Mutating a nanobody against the small subunit of 3-phenylpropionate/cinnamic acid dioxygenase

The target is the 3-phenylpropionate/cinnamic acid dioxygenase small subunit from Actinomycetes: MPLSTADRLAIHELISLHGHLADDRRHDDLAELLTEDAAYDVSDFGLGTVRGLPALTDLFRTAPGDQPRGHHVTNVIVTEEPGLDDVARVRSKGIAVMADGRADTVGYDDEVVRTPAGWRIRRRKVVARS

The starting nanobody, numbered sequentially along its chain: QVQLVESGGGLVQAGGSLRLSCAASGFTSDFAAFRWYRQAPGKEREWVAAIRTDDGSTYYADSVKGRFTISRDNAKNTVYLQMNSLKPEDTAVYYCNVAFVSSMFDPSEYWGQGTQVTVSA

Modelled complex:
């Protein structure tokens, strides 16, 4: 089944939610973005893959360093997964604007899945752009 | 503010040894990766070795495996690269790099200024 227009809009809003959760420091609300068993692949940065909401929540709550002024997710492209109704692939870009005006950017390669509560990211690869 | 300062470079004859140091300041993290890169004149920067702070796992490029050892002194927030059996092709500027999650979902990378290693025939 192709993704409906409503599905595509919901997936775009899901991807945009990332920046809001980050900027509002809503570390306890990751279930709105990610599945319970989500895999967060940061291997391009030598950090491997972090699995599950408890580990991800703890990691993000305790992250060191300067907080960006804003987290933005842009350039969202949703692609249907052939033969699967409840899975889609999403490519996007993350931009972090730092307090001193410097900007950092990454790519996101996501697998999103339909759940009873809506669409969620089950697997995200953070892609280095250096 | 995060700073990485490399030291220990110099001139050495082939077959010799050097120990590079990378002193890190301005952050602490149990979830980070320290890495060494090198860049020879006219060449692309290439990865050499890495160490994870969470479990101490180490990784090496094939070209240095068995000759170089990366290690870390947790108390000093310092990473080392022990380079043994050096060859002229190891001649390069060596850079320390660290990556860690600095904000929700986004890793950050920081680089040192580099230290020159020259291996004479």
């Amino acid at each position: 089944m192709p993704l409906s227009t409503a599905d595509r809009l919901a997936i775009h809003e899901l991807i945009s939610l990332h920046g809001h959760l980050a900027d509002d420091r809503r570390h306890d609300d990751l279930a709105e973005l990610l599945t319970e068993d989500a895999a967060y692949d940061v291997s391009d940065f030598g950090l491997g893959t972090v699995r599950g909401l408890p580990a991800l929540t703890d990691l993000f709550r305790t992250a060191p360093g300067d907080q960006p002024r804003g987290h933005h997710v842009t350039n969202v492209i949703v692609t249907e997964e052939p033969g699967l109704d409840d899975v889609a692939r999403v490519r996007s870009k993350g931009i972090a604007v730092m307090a001193d005006g410097r900007a950092d950017t990454v790519g996101y390669d996501d697998e999103v899945v339909r759940t009873p509560a809506g669409w969620r990211i089950r697997r995200r690869k953070v892609v280095a752009r250096s | 503010q995060v700073q990485l300062v490399e030291s220990g470079g110099g001139l050495v004859q082939a077959g010799g040894s050097l120990r590079l140091s990378c002193a890190a300041s301005g952050f602490t993290s149990d979830f980070a990766a320290f890495r060494w890169y090198r860049q020879a004149p006219g060449k692309e920067r290439e990865w050499v070795a890495a160490i994870r702070t969470d479990d101490g796992s180490t990784y090496y490029a094939d070209s240095v495996k068995g000759r170089f050892t990366i290690s870390r002194d947790n108390a000093k927030n310092t990473v080392y690269l022990q380079m043994n059996s050096l060859k002229p092709e190891d001649t390069a500027v060596y850079y320390c790099n660290v990556a860690f999650v600095s904000s929700m979902f986004d890793p950050s990378e920081y680089w040192g200024q580099g230290t020159q290693v020259t291996v004479s025939a």

All structures and binding changes here are a computational model's predictions, not observations.

1. Tryptophan in place of Phe31, in the nanobody's CDR1, is predicted to weaken binding. Phenylalanine rests against the target's Leu47, Val50 and Leu59, while tryptophan keeps Val50 and Leu59 but loses Leu47. The larger ring probably fits this hydrophobic patch less neatly, and the starting sequence remains the best design so far.

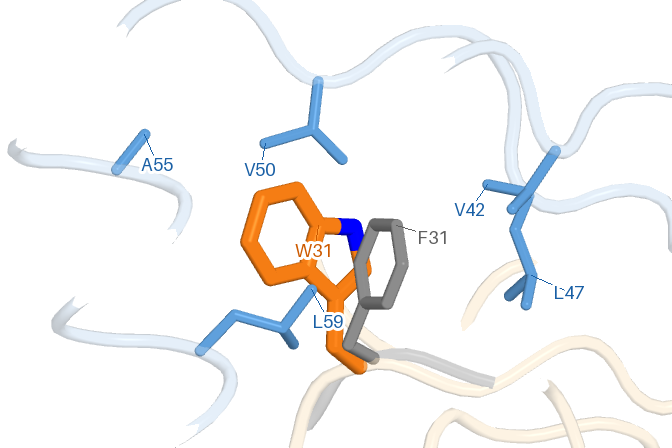
Tryptophan (orange) in place of Phe31 (gray), with target residues including Leu47, Val50 and Leu59 in blue. Here and below, any dashes link polar atoms that lie close in one sampled model; some don't hold up in repeat predictions, and the text doesn't count them.

2. With tyrosine in place of Ala99 in CDR3, the candidate is predicted to bind much worse. Both side chains touch the target's Phe45, and the nanobody's Phe27 gains a contact with target Pro64. The contacts don't explain the drop, though a ring may be hard to accommodate where only a methyl group sat.

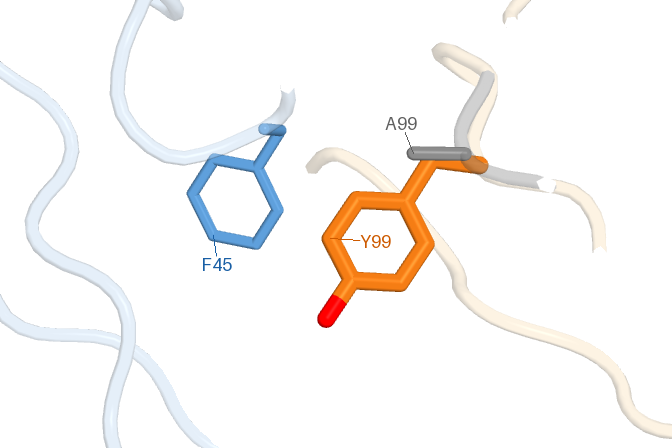
Tyrosine in place of Ala99, with the target's Phe45.

3. Isoleucine in place of Arg52 in CDR2 scores below the best design so far. Arginine lies against the target's Leu47, whereas isoleucine only grazes Gly46. Arginine's long aliphatic stem can serve as a hydrophobic surface, and the shorter, branched replacement apparently cannot supply it in the same place.

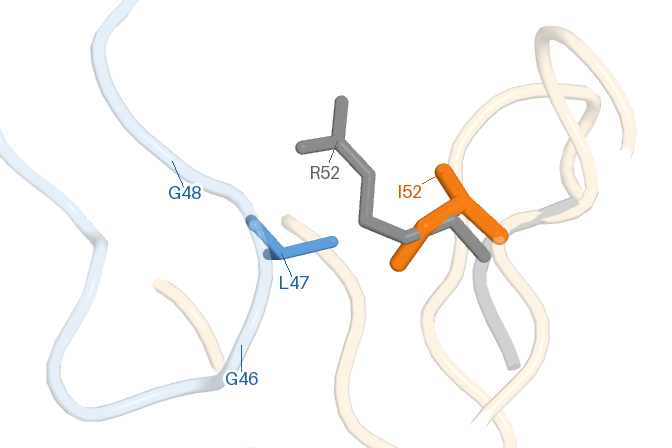
Isoleucine in place of Arg52, with target residues Gly46, Leu47 and Gly48.

4. Proline in place of Phe100 in CDR3 is predicted to impair binding. The phenyl ring leans on the target's Pro64, but proline finds no lasting partner. The nanobody's Arg35 also loses its hydrogen bond to the backbone of target Phe45, and Val101 and Met104 leave target Phe60 and His27, respectively. New contacts with the target's His18, Leu56 and Tyr108 seem not to compensate.

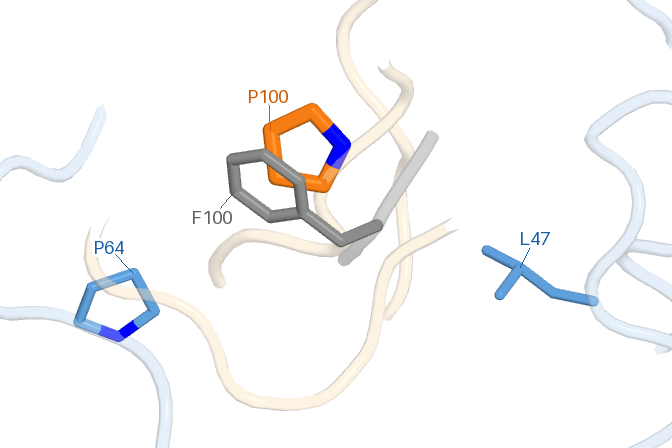
Proline in place of Phe100, with the target's Leu47 and Pro64.

5. Phenylalanine in place of Ala99 makes the nanobody far less likely to bind, by the model. Alanine touches the target's Phe45, but this candidate cannot be placed reliably on the target, so there are no new contacts to read. Since tyrosine fares similarly, the trouble is probably the ring rather than the hydroxyl.

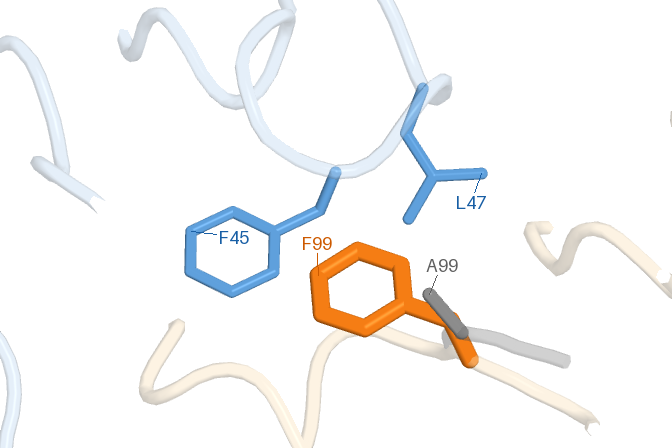
Phenylalanine in place of Ala99, with the target's Phe45 and Leu47.

6. Proline in place of Ala32 in CDR1 is predicted to weaken binding sharply. Alanine only brushes the target's Leu47, yet the mutation leaves the model unsure how the complex fits together. Proline restricts the backbone and removes an amide hydrogen, so it may distort the loop that presents the nanobody's Phe31.

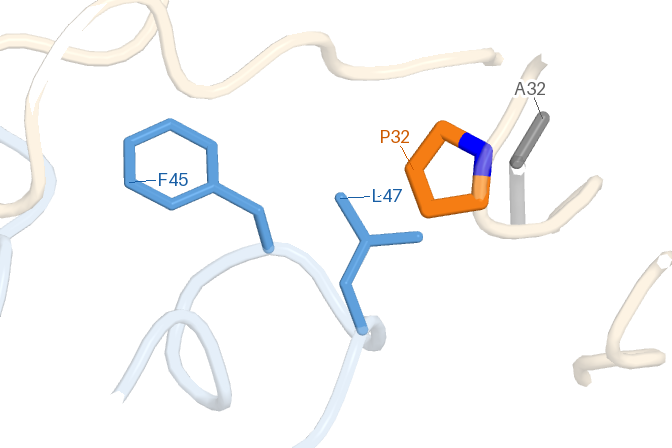
Proline in place of Ala32, laid onto the earlier design's pose, with the target's Phe45 and Leu47.

7. A candidate with proline in place of Ser103 in CDR3 scores far below the best design so far. Serine sits against the target's Pro68 and hydrogen-bonds to His71; proline gives up both and meets Phe60 instead. The nanobody's Val101 trades target Phe60 for Val42, while Ala99 and Met104 lose target Phe45 and His27, respectively. Both the missing hydroxyl and a reshaped loop could contribute.

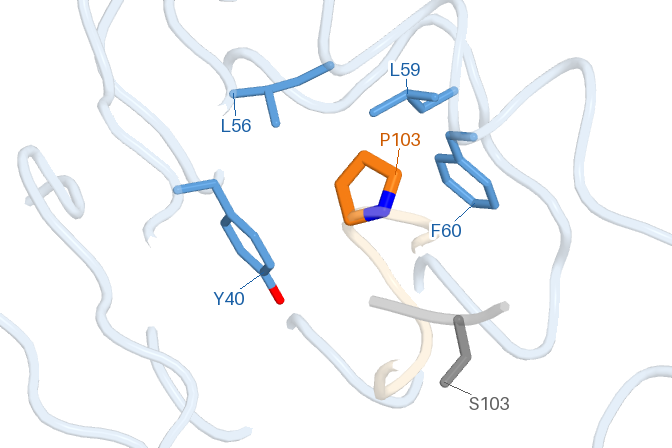
Proline in place of Ser103, with the old binder laid onto the new pose and target residues Tyr40, Leu56, Leu59 and Phe60.

8. Tyrosine in place of Arg52 is predicted to impair binding severely. Arginine's contact with the target's Leu47 gives way to a complex too uncertain to interpret. Neither a branched nor an aromatic side chain has substituted well, which suggests that arginine's flexibility or charge matters here.

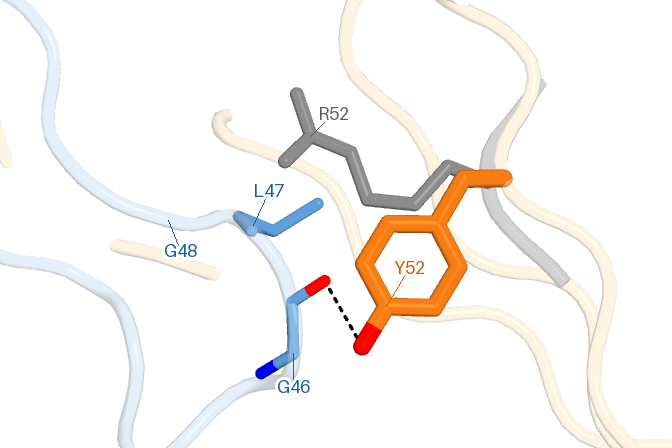
Tyrosine in place of Arg52, with target residues Gly46, Leu47 and Gly48.

9. The nanobody is predicted to bind worse with leucine in place of Ala33 in CDR1. Either residue touches the target's Gly46, but with leucine the nanobody loses Arg35's hydrogen bond to target Phe45, Arg52's contact with Leu47 and Ser103's with Pro68. Contacts appear with the target's Pro64, His71 and Tyr108. The extra bulk plausibly nudges the nanobody away from the loop around target Gly46.

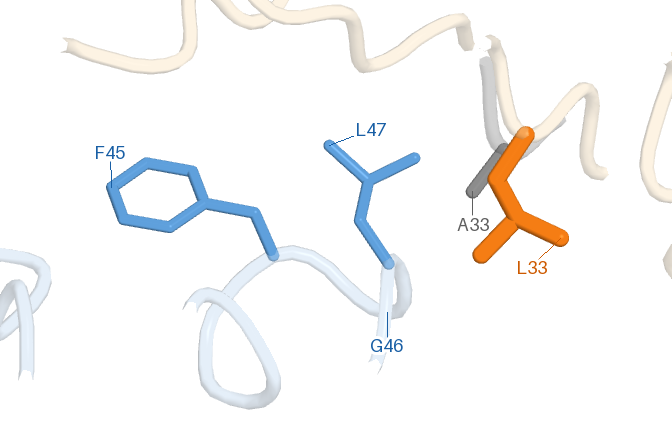
Leucine in place of Ala33, with target residues Phe45, Gly46 and Leu47.

10. With arginine in place of Phe105 in CDR3, the candidate is much less likely to bind, by the model. Phenylalanine nestles among the target's His18, Leu30, Leu33 and Phe60, and its backbone hydrogen-bonds to Tyr40. The arginine version has no trustworthy placement. Burying a charge in such hydrophobic surroundings is costly, which is the likely cause.

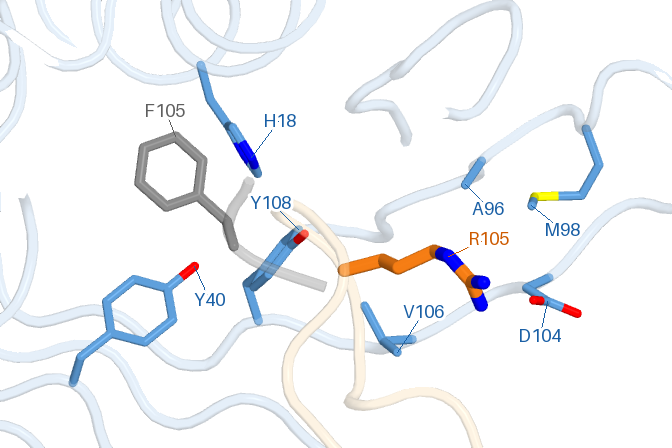
Arginine in place of Phe105, laid onto the earlier design's pose, with target residues including His18, Tyr40, Ala96 and Tyr108.

11. Isoleucine in place of Phe31 is predicted to weaken binding greatly. The ring's contacts with the target's Leu47, Val50 and Leu59 have no readable counterpart, because the model settles on no dependable arrangement. Taken with the tryptophan result, this suggests the patch needs phenylalanine's size and flat shape, and that hydrophobicity alone is insufficient.

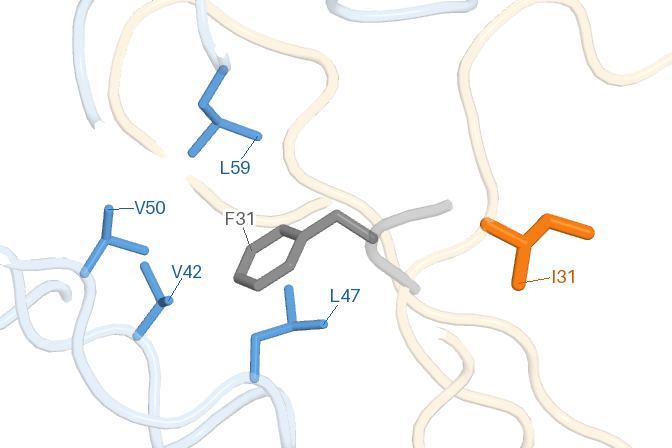
Isoleucine in place of Phe31, laid onto the earlier design's pose, with target residues Val42, Leu47, Val50 and Leu59.

12. Alanine in place of Asp106 in CDR3 is predicted to strengthen binding. Aspartate hydrogen-bonds to the target's Tyr108, while alanine rests against target Val106. The nanobody's Phe27 and Phe31 gain target Pro64 and Val42, respectively, and Met104 adds a backbone hydrogen bond to target His18. Its Ala33, Arg52 and Ala99 lose their hold on the target's Gly46, Leu47 and Phe45. Shielding a carboxylate from water may have cost more than its hydrogen bond repaid. This candidate becomes the best design so far.

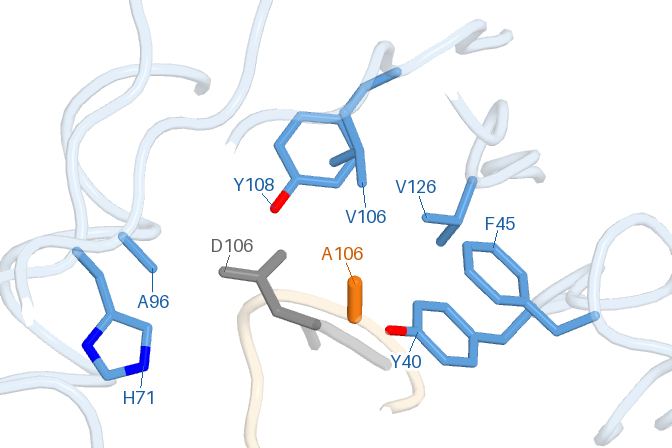
Alanine in place of Asp106, with target residues including Val106 and Tyr108.

13. Isoleucine in place of Pro107 in CDR3 scores about level with the best design so far. Proline touches the target's Val42, Phe45 and Leu47, and isoleucine keeps only Phe45. The nanobody's Ala33, Arg35 and Arg52 gain contacts along target residues 45 to 47, but Phe27 leaves target Pro64, and backbone hydrogen bonds to target Gln67 and His18 disappear. Gains and losses seem to cancel, and proline stays.

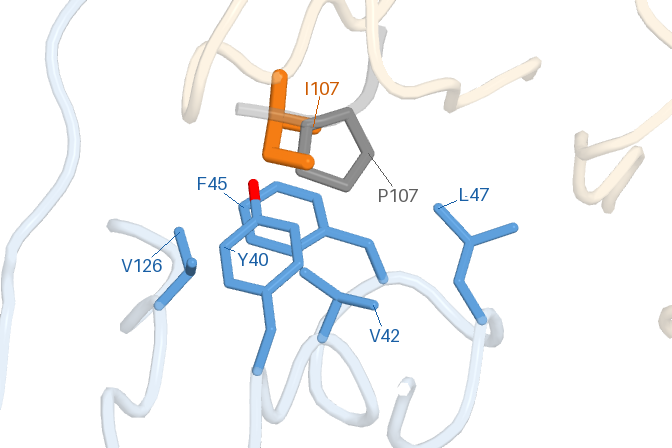
Isoleucine in place of Pro107, with target residues including Val42, Phe45 and Leu47.

14. Glycine in place of Thr28 in CDR1 is predicted to improve binding. Neither residue touches the target consistently, so the contacts offer no explanation. Glycine permits backbone angles that threonine disfavors and might help the loop settle, but that is conjecture. The mutation joins Ala106 in the best design so far.

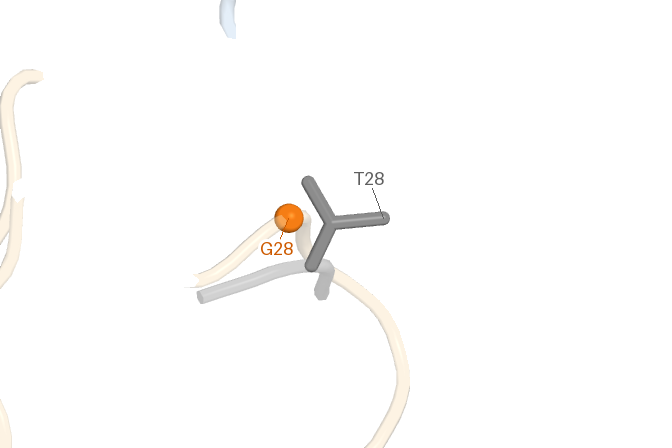
Glycine in place of Thr28, with no target residue close enough to be drawn.

15. Isoleucine in place of Ala99 is predicted to leave binding essentially unchanged. Alanine now only skims the target's Phe45 and Leu47. Isoleucine meets Phe45 more fully, but the nanobody's Arg35 loses its hydrogen bond to that residue's backbone, perhaps an even exchange. The position seems to accept aliphatic bulk more readily than a ring, although the rings were tried on the starting sequence. Alanine is retained.

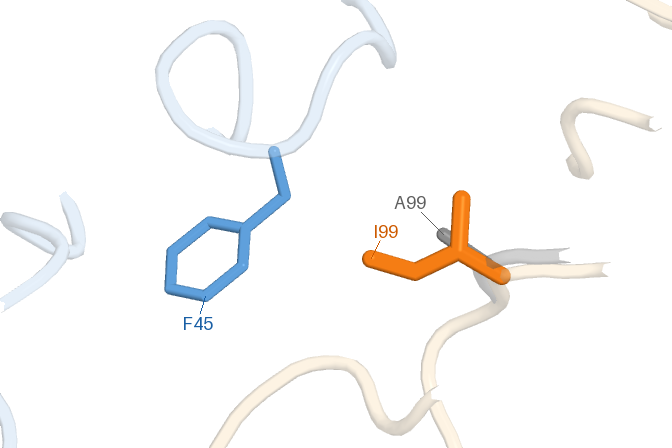
Isoleucine in place of Ala99, with the target's Phe45.

16. With tryptophan in place of Phe100, the nanobody is predicted to bind far worse. Both rings lie against the target's Pro64, but the nanobody's Phe27 loses its own contact there, while Phe31 gains target Thr49. Tryptophan may crowd Phe27 out, though that hardly accounts for so large a drop. Together with the proline result, it points to a site suited to phenylalanine's dimensions.

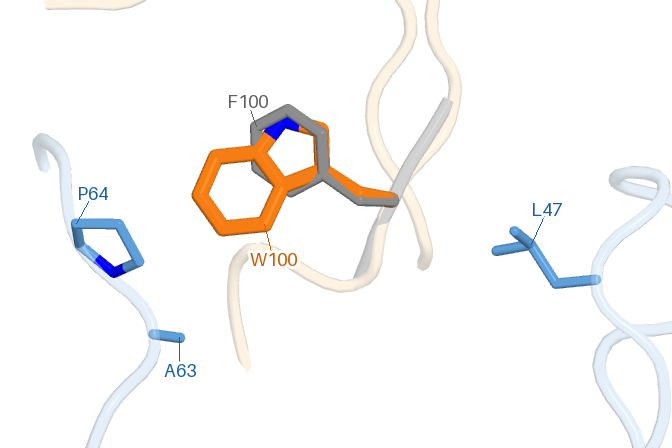
Tryptophan in place of Phe100, with target residues Leu47, Ala63 and Pro64.

17. Glutamine in place of Ser103 scores far below the best design so far. Serine tucks against the target's Pro68, whereas the glutamine candidate yields no credible complex. Glutamine can form hydrogen bonds too, so polarity is apparently not enough. With proline also faring badly, the position probably needs a small residue that leaves the backbone free.

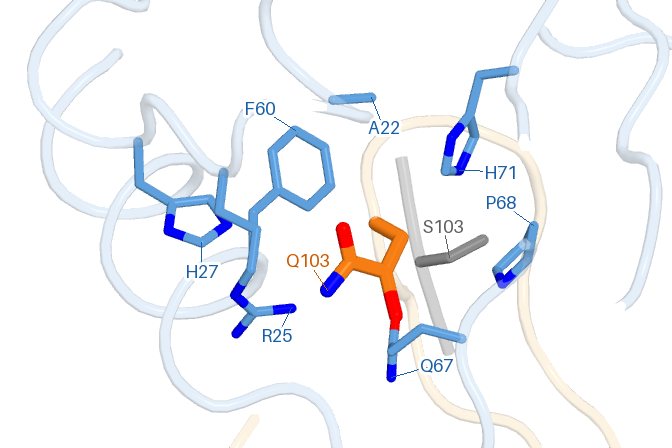
Glutamine in place of Ser103, with target residues including Gln67, Pro68 and His71.

The best design overall carries alanine in place of Asp106 and glycine in place of Thr28. It is predicted to bind much better than the starting nanobody, and the model is confident of its interface: QVQLVESGGGLVQAGGSLRLSCAASGFGSDFAAFRWYRQAPGKEREWVAAIRTDDGSTYYADSVKGRFTISRDNAKNTVYLQMNSLKPEDTAVYYCNVAFVSSMFAPSEYWGQGTQVTVSA

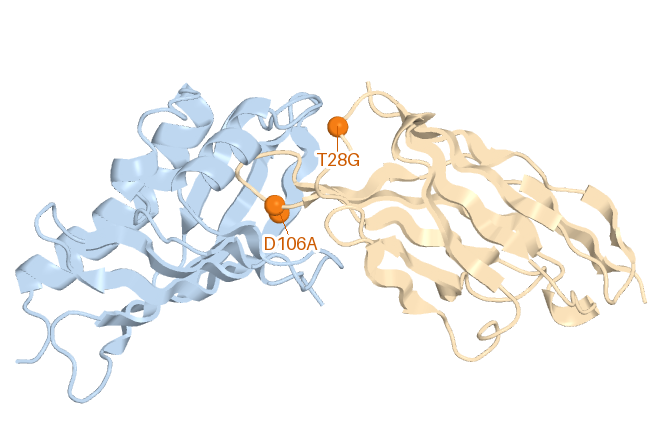
The final complex, with the target pale blue, the nanobody pale orange and the mutated positions 28 and 106 as orange spheres.

The predictions favor a largely hydrophobic interface carried by CDR3, with help from CDR1. In CDR3, Val101 meets the target's Tyr40, Leu59 and Phe60, and Met104 meets His18, Ala22, Leu30 and Phe60. Phe105 ends up against target residues 94 to 96 and 104 to 106, a different setting from its starting one, so its exact placement is less certain than the preference for phenylalanine over arginine. Beside it, a small, uncharged Ala106 faces target Val106, and Pro107 covers target Val42, Phe45 and Leu47, though isoleucine scores similarly.

The model also prefers phenylalanine at nanobody position 31, against the target's Val42, Leu47, Gly48 and Val50, and at position 100, which shares target Pro64 with Phe27. The hydrogen bonds all involve backbone: nanobody Arg35 to the main chain of target Phe45, and the main chains of nanobody Ser102, Met104 and Phe105 to target Gln67, His18 and Tyr108, respectively.

Elsewhere on the nanobody, the predictions favor glycine at 28, small residues at 32, 33 and 103, an aliphatic side chain at 99, and arginine at 52, although that arginine is not among the final contacts. They argue against aromatic rings at 99, tryptophan at 31 or 100, proline at 32, 100 or 103, and arginine at 105 or aspartate at 106.